The target was a DUF3558 domain-containing protein from Saccharopolyspora.

Target sequence: MLKRGAILGASLAMTALLAACGSQTPDTGGEQSPETAQTESGSQISNPKDAAAVPPCDFLSAESASKLGLNPQGTDSSDSISRSCGWYTPDERDRLALGEIANRPLSSYLDNRSQFADFEELTIAGHPAVRANRNDPKELGTCSIFLATKDDQILSSMASRFDKTNDPCGLAQQALEAAVPSLPAAK

Starting minibinder sequence: GEEERAFLRETFRDARKRIATEPKTLLDYFLRRIDIAKEELPPEVAEHLRAMMDEFAWILNRPPPDSAEARRKLAEVLERYEEEAFRQ

This is the structural model for those sequences.
Amino acid sequence: MLKRGAILGASLAMTALLAACGSQTPDTGGEQSPETAQTESGSQISNPKDAAAVPPCDFLSAESASKLGLNPQGTDSSDSISRSCGWYTPDERDRLALGEIANRPLSSYLDNRSQFADFEELTIAGHPAVRANRNDPKELGTCSIFLATKDDQILSSMASRFDKTNDPCGLAQQALEAAVPSLPAAK
Amino acid sequence: GEEERAFLRETFRDARKRIATEPKTLLDYFLRRIDIAKEELPPEVAEHLRAMMDEFAWILNRPPPDSAEARRKLAEVLERYEEEAFRQ
Repeated sequence: MLKRGAILGASLAMTALLAACGSQTPDTGGEQSPETAQTESGSQISNPKDAAAVPPCDFLSAESASKLGLNPQGTDSSDSISRSCGWYTPDERDRLALGEIANRPLSSYLDNRSQFADFEELTIAGHPAVRANRNDPKELGTCSIFLATKDDQILSSMASRFDKTNDPCGLAQQALEAAVPSLPAAK
Repeated sequence: GEEERAFLRETFRDARKRIATEPKTLLDYFLRRIDIAKEELPPEVAEHLRAMMDEFAWILNRPPPDSAEARRKLAEVLERYEEEAFRQ
């Protein structure tokens, strides 16, 4: 028990698995990638969703937007980074944006934690998520949360509150709680 | 007035420099300028800068922050708000 033979087993198993992923280009590399990815990536998301199947301004229904204090009609704000929509409060001082980012794993945020002054791992609507901001949301009045709908797909939520006493992170999270259950199942 | 225009002109000049060289400092810079504007200038100045900062944050928080595409998008936001601020 005491001798550290068990440590070599666990450690080397992980390192052997990484080596077996095959950095070479032969046929063997192709066959291993699916198995390794499947073993590694699928464990966190029990009910995958596909945000790419939804027009961005349908991420929140008019009813959901109204319940969040937003105008029921959003405005498409898609760009080369994400398919997105923005909703303003009636006085136009506050904004909520939801955007789908294709081909982006949640690990792109987890592996870069040191880039963010504000970082926290969350579970939202049964999905892994991170709150990740370059500035303190309480000081800035904006808050971004990134949720993995499935492997390699992010639904981002950013709330902006002009009055800093109004919690921007709460709004960003509530928008994800409203949007995610309505997304179609992946595949 | 002229005080507001000088403040905005200085802010846009400094923002342009930061977009080109150190875009990850842009949000902190705008937070400070908004705080100054709230204390010293009419409320529409802080509201204008806040709208800009929100669009900057939307760009900066999603992608790798130093991509050439991100810099171009930040510059597009700056140009739009600068044009709006000085439209007479």

All structures and binding outcomes described here were predicted by computation rather than measured.

## Mutant 1: W58V

Giving the binder W58V resulted in a predicted loss of binding. From helix 3, the tryptophan had lain across target strand residues S84, A97, G99 and M158. Valine reached only M158 and was probably too small to cover this surface. Binder R62 also lost its salt bridge to target D79, and new contacts from binder R50 and P63 did not compensate.

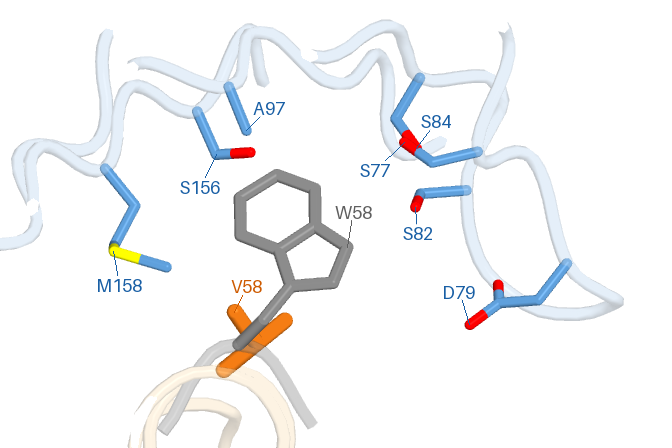
W58V near target S84, A97 and M158, with the old side chain gray, the new one orange and target residues blue. The close-ups each come from a single predicted structure, whose polar contacts are dashed; the text follows the consensus of the predictions, so the two can differ.

## Mutant 2: R62N

With R62N, the binder's predicted grip loosened sharply. This helix 3 arginine had paired with target D79, rested against I81 and I101, and hydrogen-bonded to S82 and, through its backbone, R104. The mutant could not be placed reliably, but asparagine presumably lacked the reach to span these partners.

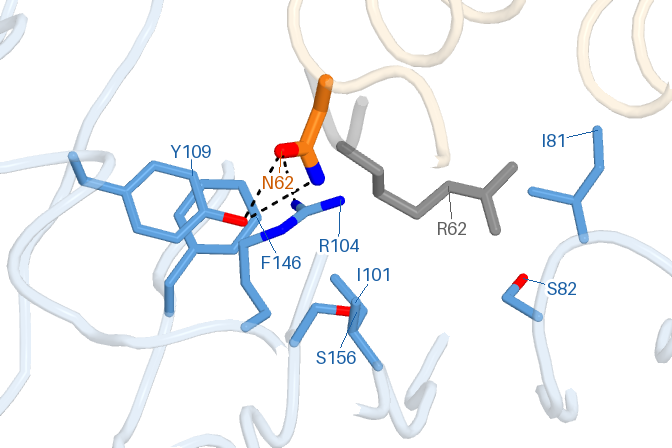
R62N among target I81, S82, I101 and R104.

## Mutant 3: N61Y

Set against the parent sequence, N61Y was predicted to be a far weaker binder. The helix 3 asparagine had nestled against target S144 and hydrogen-bonded to it. No dependable complex emerged with tyrosine, whose ring may have been too bulky for this polar site.

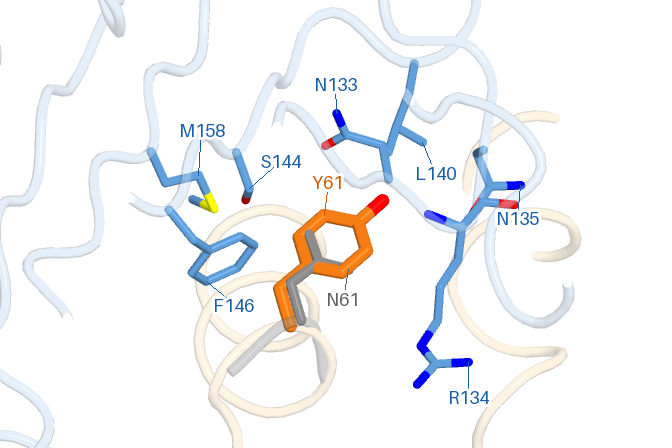
N61Y laid onto the parent's pose, near target N133, S144 and F146.

## Mutant 4: K73T

Predicted affinity was essentially unaltered by K73T. The helix 4 lysine had only grazed target D79, S80 and I81, and threonine just brushed S80, so there was apparently little to lose. The parent sequence kept its lysine.

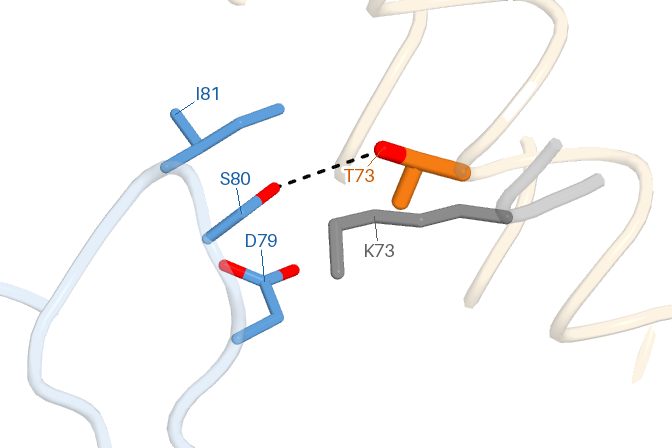
K73T beside target D79, S80 and I81.

## Mutant 5: W58E

The computed verdict on W58E was detrimental. Glutamate gave up the tryptophan's broad contact with the target strands and scarcely reached M158. The binder shifted, its N61 no longer lying against target S144 and its R62 losing bonds to target D79 and S82. Like valine, glutamate seemed a poor substitute for a large, flat ring.

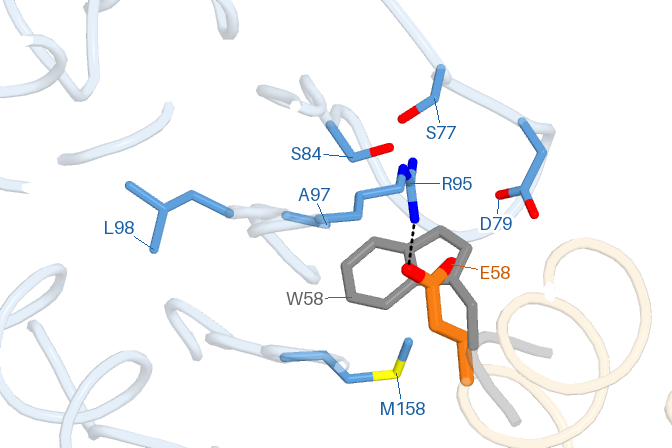
W58E facing target S84, A97 and M158.

## Mutant 6: R50W and R62V

Carrying R50W and R62V in helix 3, the binder was predicted to hold the target far more loosely. R50 had hydrogen-bonded to target S160 and the backbone of L140 and G141, while leaning on F162. The mutant had no reliable placement. Losing R62 could have sufficed, given R62N, but the two mutations were not separated.

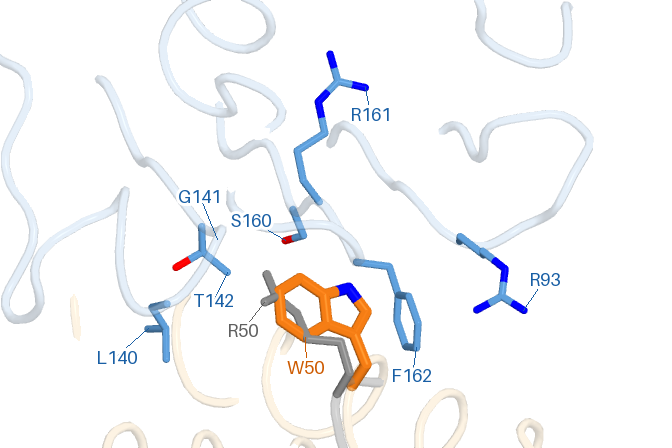
R50W near target L140, G141, S160 and F162.

## Mutant 7: P63L

Taking on P63L brought a predicted improvement in binding. In the loop after helix 3, leucine kept the proline's contact with target I81 and added a backbone hydrogen bond to R134 as the binder shifted. Proline restricts the backbone and lacks an amide hydrogen, so replacing it plausibly allowed this bond. The mutant became the parent sequence.

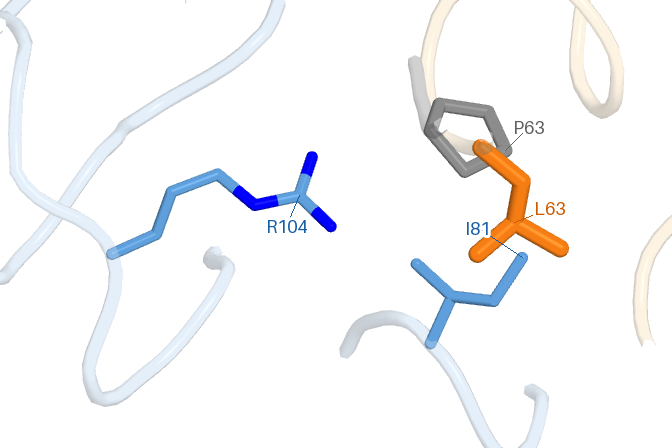
P63L near target I81 and R104, with the old binder laid onto the new pose.

## Mutant 8: K24L and D66M

The modelled grip slackened greatly with K24L and D66M. Binder K24, in helix 2, had only skimmed target Q115, and loop residue D66 had no lasting partner. The mutant yielded no trustworthy complex, and these sparse contacts did not explain the loss.

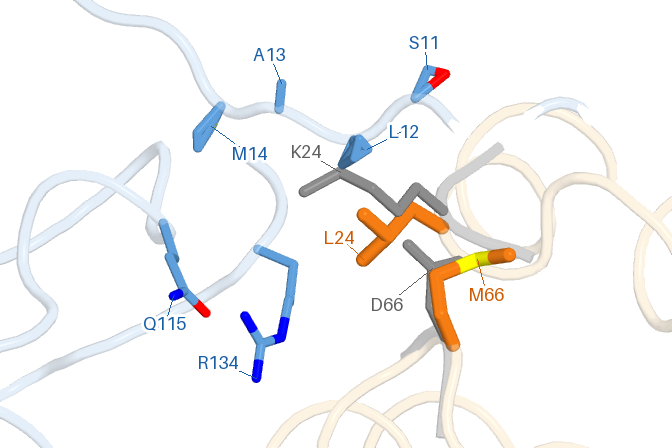
K24L and D66M laid onto the parent's pose, with target S11 to M14, Q115 and R134.

## Mutant 9: K38R

Compared with the parent sequence, K38R was predicted to be a roughly equivalent binder. Arginine preserved the hydrogen bond from this helix 2 position to the backbone of target F162, but lost the lysine's packing there and brought its positive charge near target K164. The binder shifted, shedding contacts from its R50 and A57 at little apparent cost. The mutation was not retained.

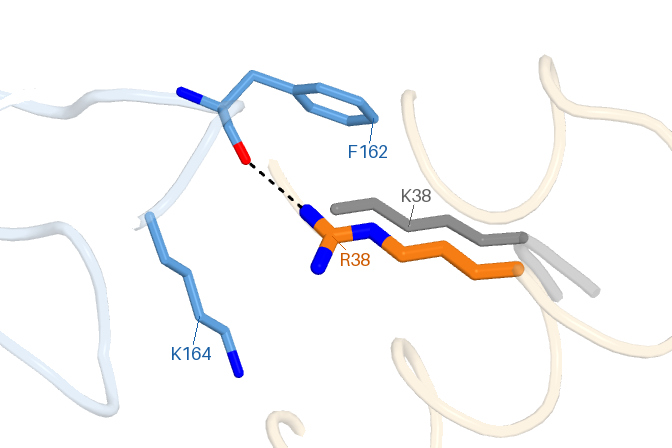
K38R beside target F162 and K164.

## Mutant 10: D66Y

Predicted affinity was compromised by D66Y. Neither residue at this loop position engaged the target steadily, although the binder moved and its A57 parted from target M158. Both mutants lacking D66 fared worse, so the aspartate might have supported the loop's shape, but the contacts left the cause open.

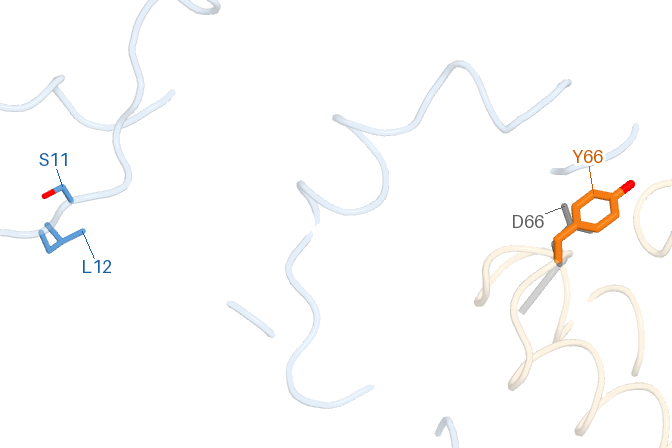
D66Y with target S11 and L12.

## Mutant 11: F30L and R50F

Together, F30L and R50F were computed to be strongly beneficial. Phenylalanine at position 50 exchanged the arginine's hydrogen bonds for close packing against target S160, R161 and F162. As the binder resettled, its A46 met F162 and its D54 formed a salt bridge with target R95.

An aromatic ring plausibly suited the surface around F162, and it costs less to remove from water than a charged group. Position 30, in helix 2, made no steady target contact before or after, yet it could have influenced the fold, so neither mutation could take sole credit. Both entered the parent sequence.

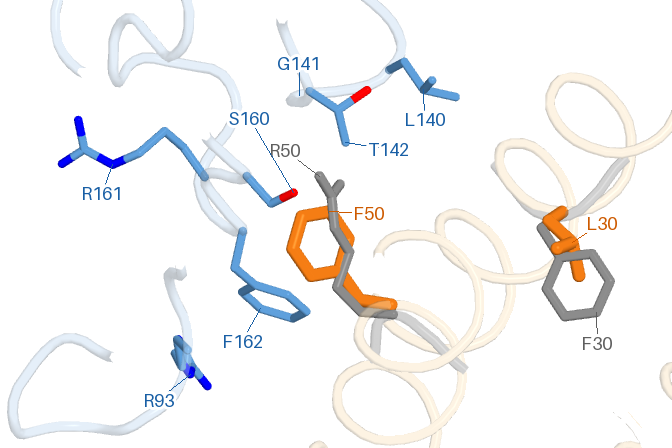
R50F and F30L, with target T142, S160, R161 and F162.

## Mutant 12: D28E and R62Y

With D28E and R62Y, the binder was expected to attach more loosely. In helix 2, the longer glutamate lost the aspartate's hydrogen bond to target N135. Tyrosine kept the arginine's contacts with target I81, I101 and R104 and bonded to S156, but forfeited D79 and S82. Either loss of polar pairing could have been responsible, and packing also changed at binder W58 and N61.

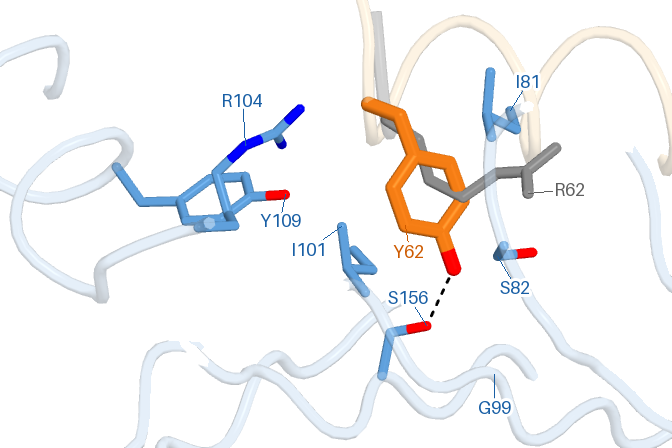
R62Y among target I81, I101, R104 and S156.

## Mutant 13: L31A

Introducing L31A led to a predicted gain in binding. The helix 2 leucine had pressed against target E139 and L140, whereas alanine hardly reached them. No new contact explained the gain, though the smaller side chain may have eased crowding or left the charged E139 better hydrated. The mutation was carried forward.

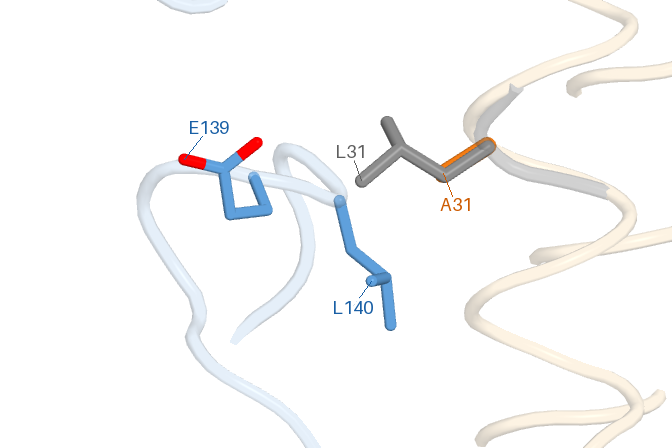
L31A beside target E139 and L140, with the old binder laid onto the new pose.

## Mutant 14: E69L

The predicted grip of E69L neither tightened nor loosened appreciably. Leucine lost the helix 4 glutamate's hydrogen bond to target S80 and found no steady partner as the binder shifted. That bond probably contributed little, as is common where water competes. The parent sequence stayed as it was.

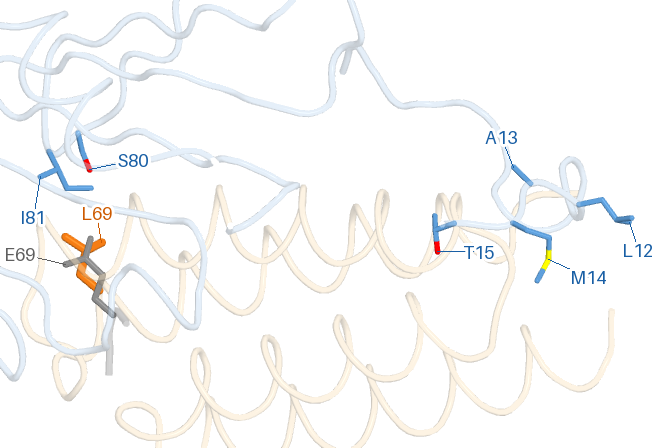
E69L with target S80, I81 and L12 to T15.

## Mutant 15: L60Y and N61E

Relative to the parent sequence, the L60Y and N61E mutant was modelled as a weaker binder. In helix 3, position 60 lost its backbone hydrogen bond to target R134. Glutamate at 61 still bonded to target S144 and reached S156 and F146, but surrendered the asparagine's bonds with Y109, N133 and R134. An amide can both donate and accept hydrogen bonds while a carboxylate only accepts, which may have mattered, although neither mutation was tested alone.

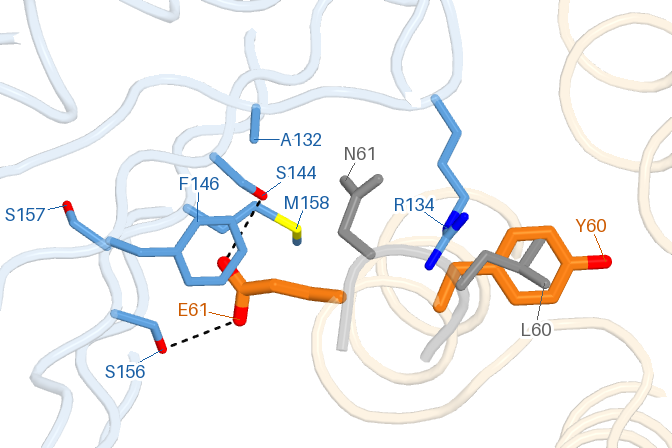
N61E and L60Y near target R134, S144, F146 and S156.

## The resulting design

The best design was mutant 13, which carried F30L, L31A, R50F and P63L and was predicted to bind far better than the starting sequence.

Final sequence: GEEERAFLRETFRDARKRIATEPKTLLDYLARRIDIAKEELPPEVAEHLFAMMDEFAWILNRLPPDSAEARRKLAEVLERYEEEAFRQ

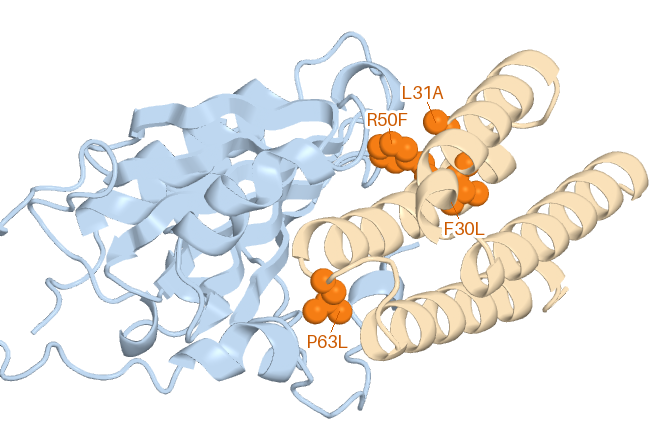
The final complex, with the target pale blue, the binder pale orange and the side chains of F30L, L31A, R50F and P63L as orange spheres.

## What the target favored

The predictions favored an interface carried by binder helix 3. They preferred a broad aromatic side chain at 58, over target S84, A97, G99 and M158, and a compact amide at 61, beside S144. Position 62 was best served by arginine, which in the final complex lay against target I81 and F146 and bonded to S144 and S156. Its earlier salt bridge was absent there, suggesting that reach and hydrogen bonding counted for more than one particular pairing. Phenylalanine at 50, accompanied by leucine at 30, was favored against target F162, with binder D54 pairing with target R95.

Around this core, the predictions preferred a small residue at binder position 31 and leucine over proline at 63, while tolerating the substitutions tried at 38, 69 and 73. They argued against small or acidic residues at 58, a bulky ring at 61, short side chains at 62, and replacing D66 merely because it had no steady partner on the target.